Scientist: The target is a MerR family transcriptional regulator from Bacillota.

Target sequence: MRIKEVSKRFNVSITALRYYEKVGLFEDVNRVNGIREYEDKDIERLSLILTLKNIGLSNETILKYIELNEQGAHTKKQQIQVLKLERQKLLDSIHNQQKNIDSLDYLIYQLKDKEKIKHGEQK

Starting binder: SMTPREQLKIRLSDALGEYYNTGNAAAINATLAAAARVTPELFEELATTAVTTIIEAERDGREDEKAERVENGLPPDA

Predicted starting complex, target first:
């Protein structure tokens, strides 16, 4: 499958597909007459890459996971550990956003309470 | 963990991918601003990396167009 068809099928720009190869997410995509030819293994790898990107994994973490996955079942514990670390980062991000919400709630409360106190009579 | 330099290099790599896919440079700009808050030297390093990577992506695109033209029996630069 040529890069233009891959781009349309997966809704990923041609420039992004080239960049994924450059950063090592694909190893040596075959070229026929100097044009990239994506095989079934490359399409399966792309599908996994896009799934992991949609979760929010970085290119570096995706590469580490895929390399472990391709080594086979003996790396299963390492694969789980990579995913658990990313799960914890997502939980930490949720916690930080909750703290931001609490800070906004406090500021809103202060503005409402300041409205009541602006005349100096409330205790 | 990772040092602020290592974290920002990873962020830049991801931001460049987003830029190529969407045309939105906001994540690149946020990453460079964060680097500037660490040191001026880190900003210079990452800004140079971003510019160099973008220039190389444009060159790679022109090389692919040349290969496609040759396969179709056209001159590479026509």
């Amino acid at each position: 499958m040529r890069i233009k068809e891959v781009s349309k099928r997966f809704n990923v720009s041609i420039t992004a597909l080239r960049y994924y190869e450059k950063v090592g997410l694909f190893e040596d995509v075959n070229r026929v007459n100097g044009i990239r030819e994506y095989e079934d293994k490359d399409i399966e790898r792309l599908s996994l890459i896009l799934t992991l990107k949609n979760i929010g994994l970085s290119n570096e973490t995706i590469l580490k996971y895929i390399e472990l996955n391709e080594q086979g079942a003996h790396t299963k514990k390492q694969q789980i550990q990579v995913l658990k670390l990313e799960r914890q980062k997502l939980l930490d991000s949720i916690h930080n956003q909750q703290k931001n919400i609490d800070s906004l709630d406090y500021l809103i409360y202060q503005l409402k309470d300041k409205e009541k106190i602006k005349h100096g009579e409330q205790k | 963990s990772m040092t602020p330099r290592e974290q920002l290099k990873i962020r830049l790599s991801d931001a460049l991918g987003e830029y190529y896919n969407t045309g939105n440079a906001a994540a690149i700009n946020a990453t460079l601003a964060a680097a500037a808050r660490v040191t001026p030297e880190l900003f210079e390093e990452l800004a140079t990396t971003a510019v160099t990577t973008i220039i190389e992506a444009e060159r790679d695109g022109r090389e692919d167009e040349k290969a496609e033209r040759v396969e179709n029996g056209l001159p590479p630069d026509a």

Colleague: All structures and binding outcomes here are computed predictions, not measurements.

Scientist: The binder's Asp64, in helix 3, forms salt bridges with target Arg18 and Arg36. Give me a call on Asp64 to Gln: keep, cut, or indifferent?

Colleague: Cut; predicted binding worsens. No reliable bound structure emerges. The likely reason is that a neutral amide cannot balance two arginines as a carboxylate does.

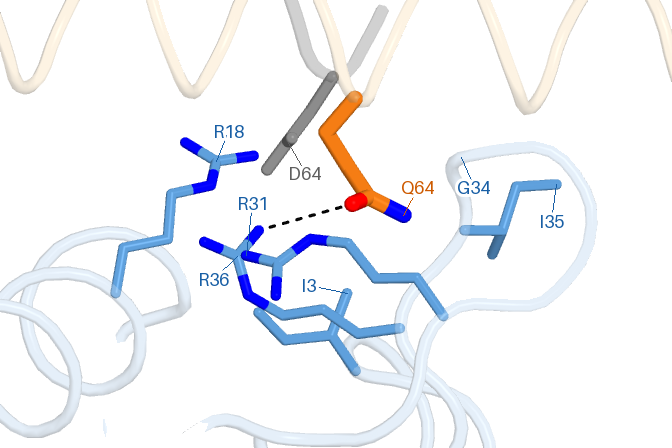
Binder Asp64 to Gln, with the old side chain gray, the new one orange, and target residues, including Arg18 and Arg36, blue. These views use one predicted model apiece and draw its polar contacts as dashes; the discussion ignores those that don't recur across predictions.

Scientist: Binder Asp60, a turn earlier, only grazes target Arg18 and Lys22. Quick sanity check on Asp60 to Lys: gain, loss, or wash?

Colleague: A predicted loss, and the binder's placement becomes uncertain. Even with little direct contact, this basic patch probably repels another positive charge.

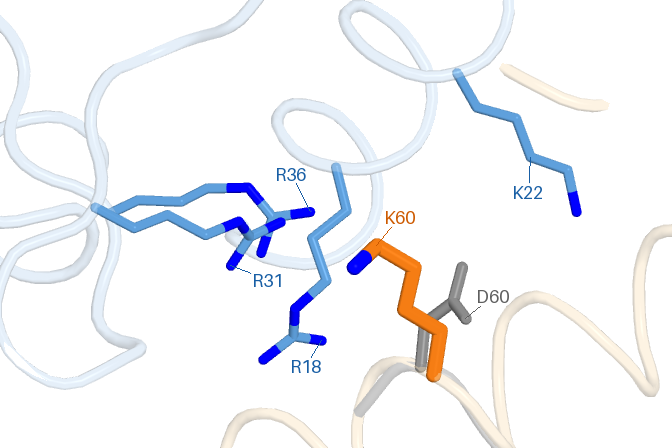
Binder Asp60 to Lys, overlaid on the parent's pose near target Arg18, Lys22 and Arg36.

Scientist: In helix 1, binder Asp14 rests against target Ser58 and hydrogen-bonds to the backbone of target Asn59. Tell me if Asp14 to Asn compromises binding.

Colleague: Yes, modelled binding is compromised, with no dependable pose. The shapes are similar, so the charge or the second acceptor oxygen may matter.

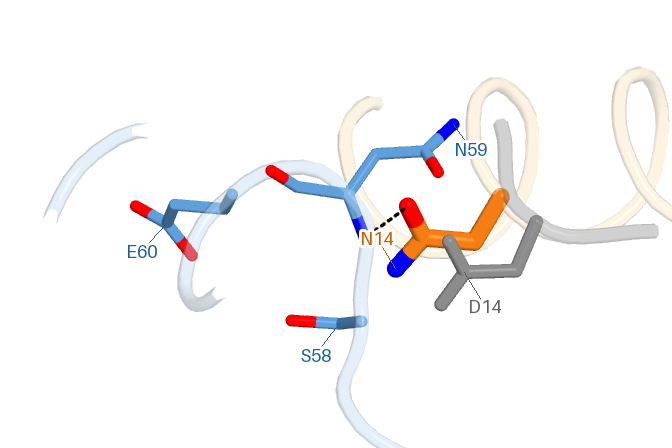
Binder Asp14 to Asn beside target Ser58, Asn59 and Glu60.

Scientist: The binder's Ser13, also in helix 1, hydrogen-bonds with target Tyr19 and Asn59. Is Ser13 to Phe an upgrade?

Colleague: No, a predicted downgrade, without a trustworthy complex. Phenylalanine removes the hydroxyl and probably crowds a small polar site.

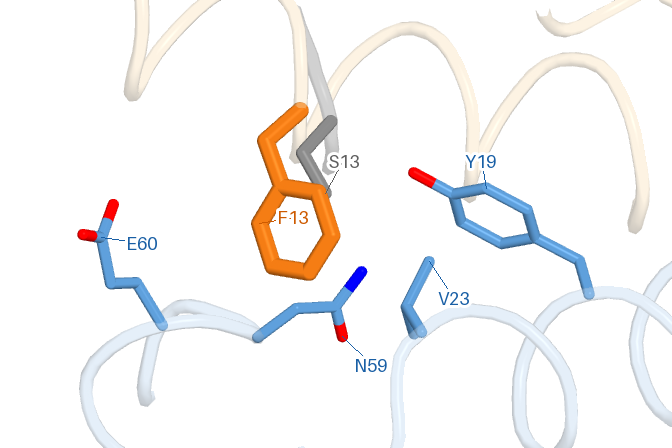
Binder Ser13 to Phe near target Tyr19, Val23 and Asn59.

Scientist: Further along, binder Tyr20 lies against target Thr15, Ala16 and Tyr19, with a backbone hydrogen bond to the target's Ser13. Your call on Tyr20 to Phe: keep, cut, or indifferent?

Colleague: Keep; predicted binding improves greatly, and this becomes the parent sequence. The contacts are unchanged, so they don't explain it. Perhaps the site suits a ring but makes burying a hydroxyl costly.

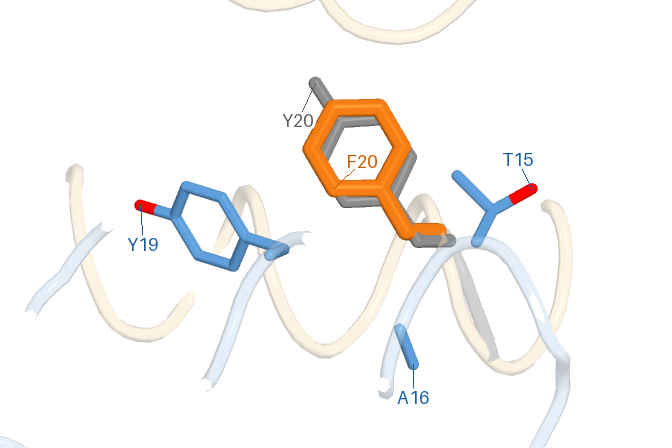
Binder Tyr20 to Phe against target Thr15, Ala16 and Tyr19.

Scientist: Binder Asp14 contacts target Ser58 and Asn59, while Ala67 in helix 3 meets target Gly34. Asp14 to Arg with Ala67 to Met: gain, loss, or wash?

Colleague: A large predicted loss, leaving no convincing pose. Arginine may disrupt the hydrogen bonds, or methionine may crowd the target's loop, but their effects can't be separated.

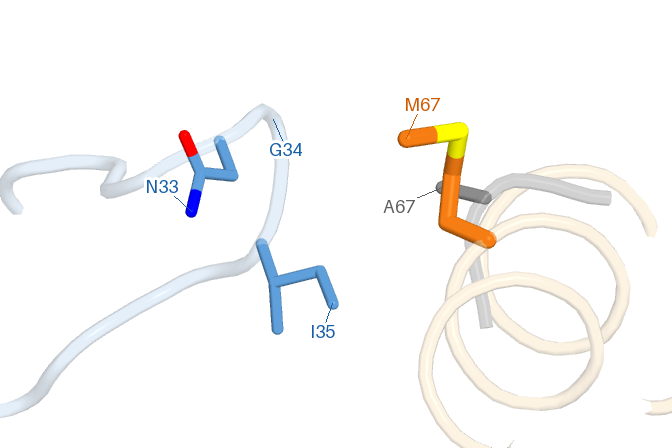
Binder Ala67 to Met beside target Asn33, Gly34 and Ile35.

Scientist: Binder Leu16, in helix 1, leans on target Tyr19. Tell me if Leu16 to Ile compromises binding.

Colleague: Yes, binding is expected to weaken. Isoleucine still touches that tyrosine, so the cause is unclear; branching nearer the backbone may suit the helix or the packing less well.

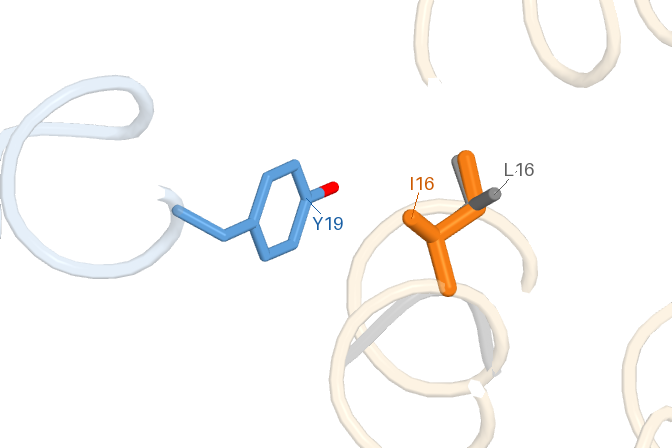
Binder Leu16 to Ile next to target Tyr19.

Scientist: Binder Glu68, in helix 3, makes a salt bridge with target Lys4. Is Glu68 to Trp an upgrade?

Colleague: No, a computed downgrade. Tryptophan settles against target Ile35, but that contact apparently doesn't repay losing an acid near a basic surface.

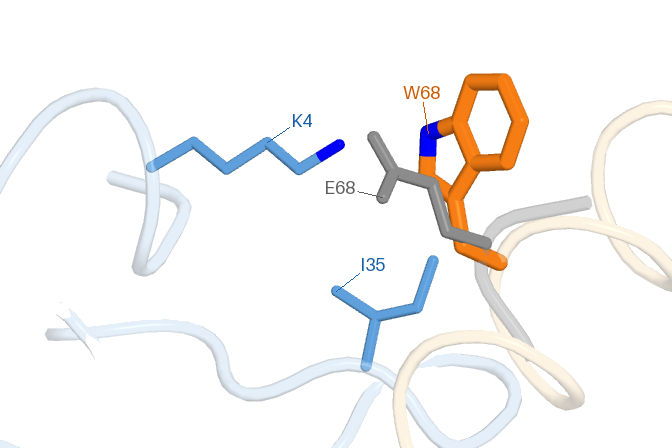
Binder Glu68 to Trp with target Lys4 and Ile35.

Scientist: Binder Ile10, in helix 1, touches target Glu60. Give me a call on Ile10 to Val: keep, cut, or indifferent?

Colleague: Indifferent; predicted binding is about flat, so Ile10 stays. Valine reaches the same glutamate, suggesting the extra carbon contributes little.

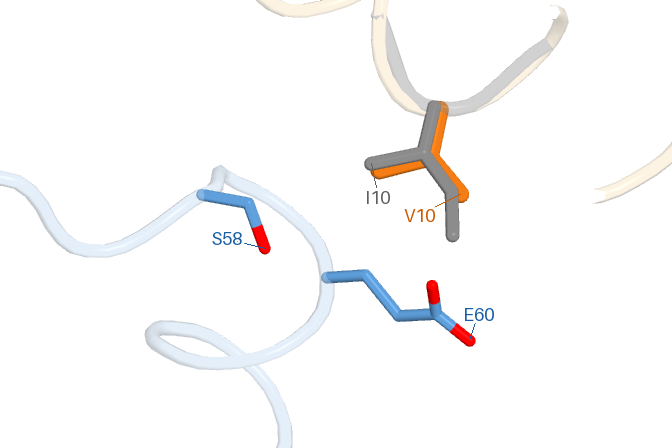
Binder Ile10 to Val near target Ser58 and Glu60.

Scientist: Back to binder Asp64, paired with target Arg18 and Arg36. Quick check on Asp64 to Glu: gain, loss, or wash?

Colleague: A predicted wash, so the parent sequence keeps aspartate. Glutamate retains both bridges, lies against target Ile35 and Arg36, and hydrogen-bonds to the latter's backbone. Binder Asp60 also gains a bridge to target Arg36, and binder Ala67 reaches target Ile35. Charge seems to matter more than these additions.

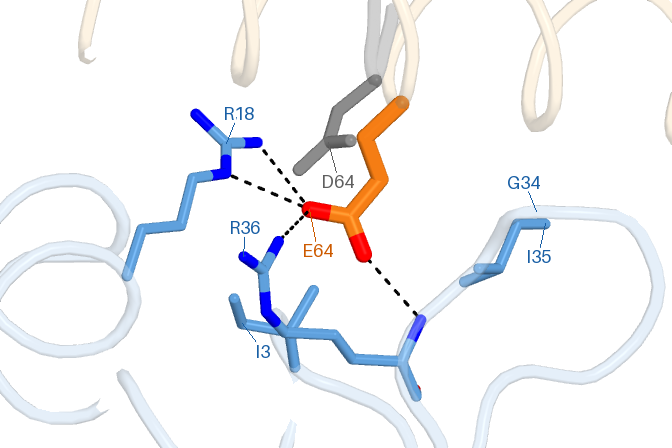
Binder Asp64 to Glu among target Arg18, Ile35 and Arg36.

Scientist: Binder Asn21, in helix 1, touches target Val12 and Ala16 and hydrogen-bonds to the target's Ser13 backbone. Binder Thr53, in helix 3, meets target Tyr19. Does Asn21 to Gln with Thr53 to Ile compromise binding?

Colleague: It doesn't; it strengthens predicted binding, and both enter the parent sequence. Glutamine bonds to the backbones of target Asn11 and Ser13, keeping the Val12 contact but not Ala16. Isoleucine stays on the tyrosine. Longer polar reach or greasier packing could each help; neither is isolated.

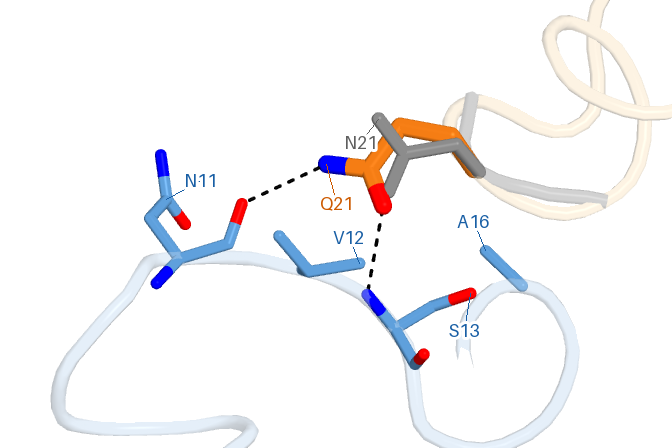
Binder Asn21 to Gln along target Asn11, Val12 and Ser13.

Scientist: Binder Glu56, in helix 3, forms a salt bridge with target Lys22. Is Glu56 to Lys an upgrade?

Colleague: No, a modelled downgrade. Two positive charges now sit close together and probably repel, although binder Asp60 picks up a bridge to target Lys22.

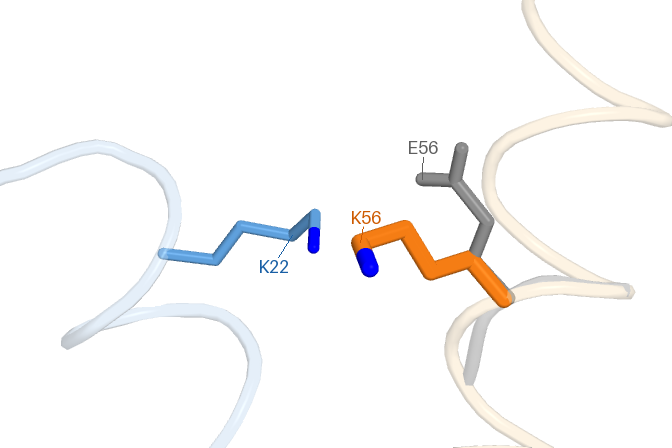
Binder Glu56 to Lys beside target Lys22.

Scientist: Binder Phe20 covers target Thr15, Ala16 and Tyr19. Phe20 to Val: keep, cut, or indifferent?

Colleague: Cut; predicted binding worsens sharply, and the binder cannot be placed reliably. Valine is presumably too short to cover the surface the ring does.

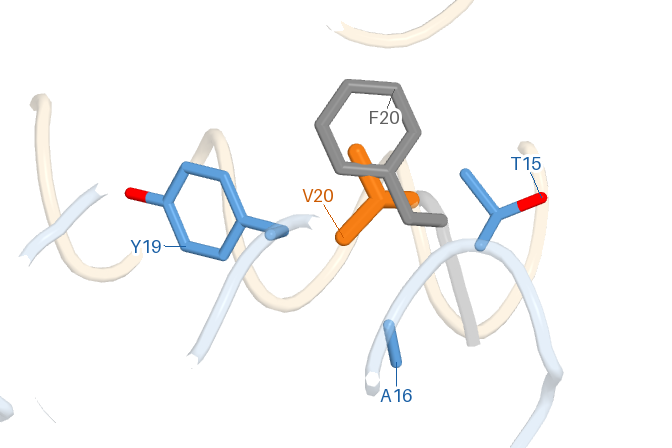
Binder Phe20 to Val facing target Thr15, Ala16 and Tyr19.

Scientist: For the same ring on the same patch, check Phe20 to Trp: gain, loss, or wash?

Colleague: A large predicted loss, again with an uncertain pose. With tyrosine, valine and tryptophan all well behind phenylalanine, the site appears to select for size and shape as well as hydrophobicity.

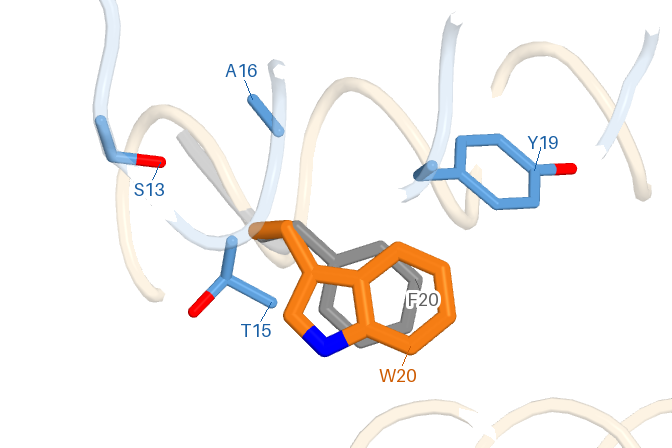
Binder Phe20 to Trp near target Ser13, Thr15, Ala16 and Tyr19.

Scientist: Binder Glu56 pairs with target Lys22, while Glu71, later in helix 3, pairs with target Arg2 and touches target Ile35. Tell me if Glu56 to Asp with Glu71 to Asp compromises binding.

Colleague: No, predicted binding is about the same, and the parent sequence stands. Binder Asp71 keeps both contacts and hydrogen-bonds to target Asn33. Binder Asp56 hardly reaches the lysine, but binder Asp60 takes over that bridge, which may compensate.

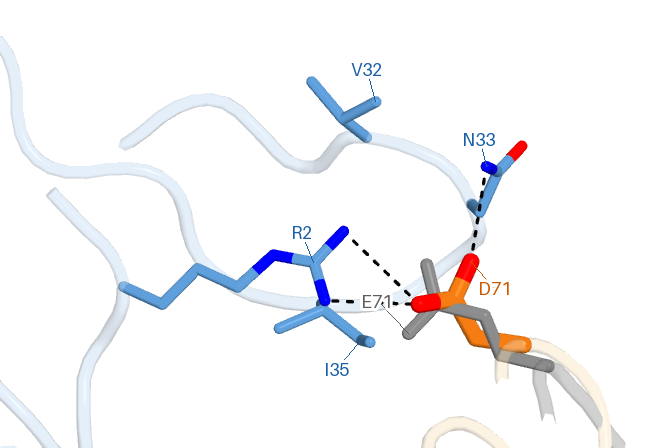
Binder Glu71 to Asp with target Arg2, Asn33 and Ile35.

Scientist: Binder Ala57, in helix 3, just brushes target Thr15 and Arg18. Is Ala57 to Val an upgrade?

Colleague: Yes, a predicted upgrade, and it joins the parent sequence. Valine reaches target Tyr19, probably filling space beside the ring that alanine leaves open.

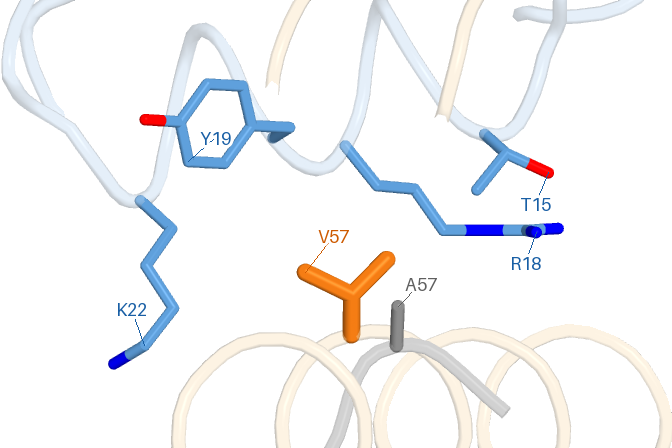
Binder Ala57 to Val among target Thr15, Arg18, Tyr19 and Lys22.

Scientist: Binder Asp14 engages target Ser58 and Asn59, and binder Leu16 sits against target Tyr19. Your call on Asp14 to Lys with Leu16 to Lys?

Colleague: Cut; computed binding falls steeply. Binder Lys14 only skims target Gly56, though Lys16 still meets the tyrosine. Binder Ser13 loses its hydrogen bonds to target Tyr19, and binder Ile10 leaves target Glu60. This stretch of helix 1 seems to be dislodged, and either edit could be responsible.

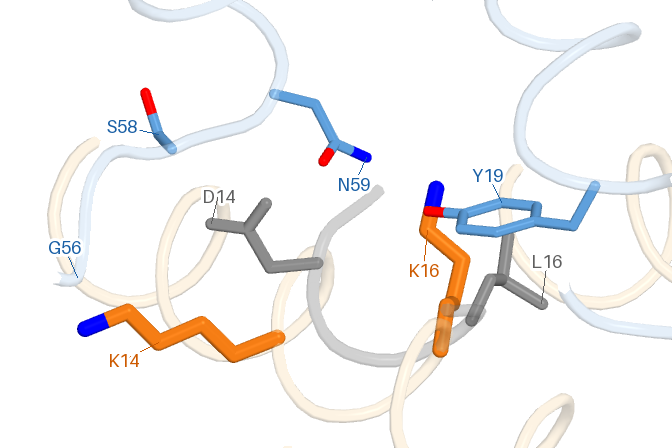
Binder Asp14 to Lys and Leu16 to Lys near target Tyr19, Gly56, Ser58 and Asn59.

Scientist: Binder Ile10 touches target Glu60, and binder Asp64 bridges target Arg18 and Arg36. Ile10 to Ser with Asp64 to Glu: gain, loss, or wash?

Colleague: A predicted gain, and both are kept. Serine hydrogen-bonds to target Glu60. Binder Glu64 holds both bridges, adding contact with target Ile35 and a bond to the target's Arg36 backbone. Binder Glu68 also meets that isoleucine, while binder Asp60 comes off target Arg18. Asp64 to Glu alone is neutral in an earlier parent sequence, which hints at the serine, but the background differs and the two may cooperate.

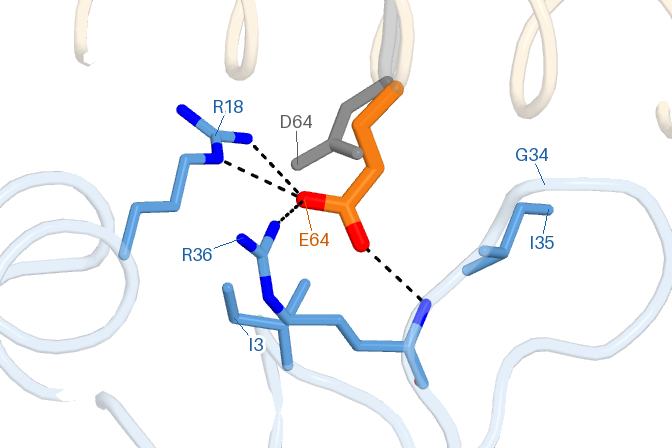
Binder Asp64 to Glu beside target Arg18, Gly34, Ile35 and Arg36.

Scientist: Which design comes out best overall?

Colleague: The one carrying Ser10, Phe20, Gln21, Ile53, Val57 and Glu64. It is predicted to bind far better than the start, with a confidently modelled interface.

Final binder: SMTPREQLKSRLSDALGEYFQTGNAAAINATLAAAARVTPELFEELATTAVTIIIEVERDGREEEKAERVENGLPPDA

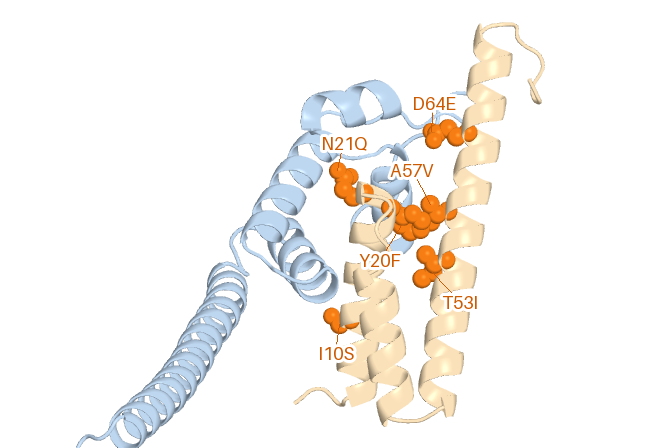
The final complex, with the target pale blue, the binder pale orange, and side chains that differ from the start as orange spheres.

Scientist: So what does this target want from a binder?

Colleague: The predictions favor closely fitted nonpolar packing around target Tyr19. Binder Phe20 has the clearest support, followed by Leu16 and Val57. Around that core, they favor hydrogen bonds from a small Ser13 and an acidic Asp14 on the binder to target Asn59. Binder Ile53 joins the packing, and Ser10 and Gln21 add hydrogen bonds, though these three are supported only by paired edits.

Along helix 3, they favor acids facing the target's basic residues, notably Asp or Glu at binder position 64 for target Arg18 and Arg36. Binder Glu56, Asp60 and Glu71 pair with target Lys22, Arg36 and Arg2, respectively.

On the binder, they argue against lysine at 56 or 60, neutral amides at 14 or 64, bulky rings at 13 or 68, isoleucine at 16, and tyrosine, valine or tryptophan at 20. Positive charge at 14 also looks unfavorable, though it appears only alongside other edits.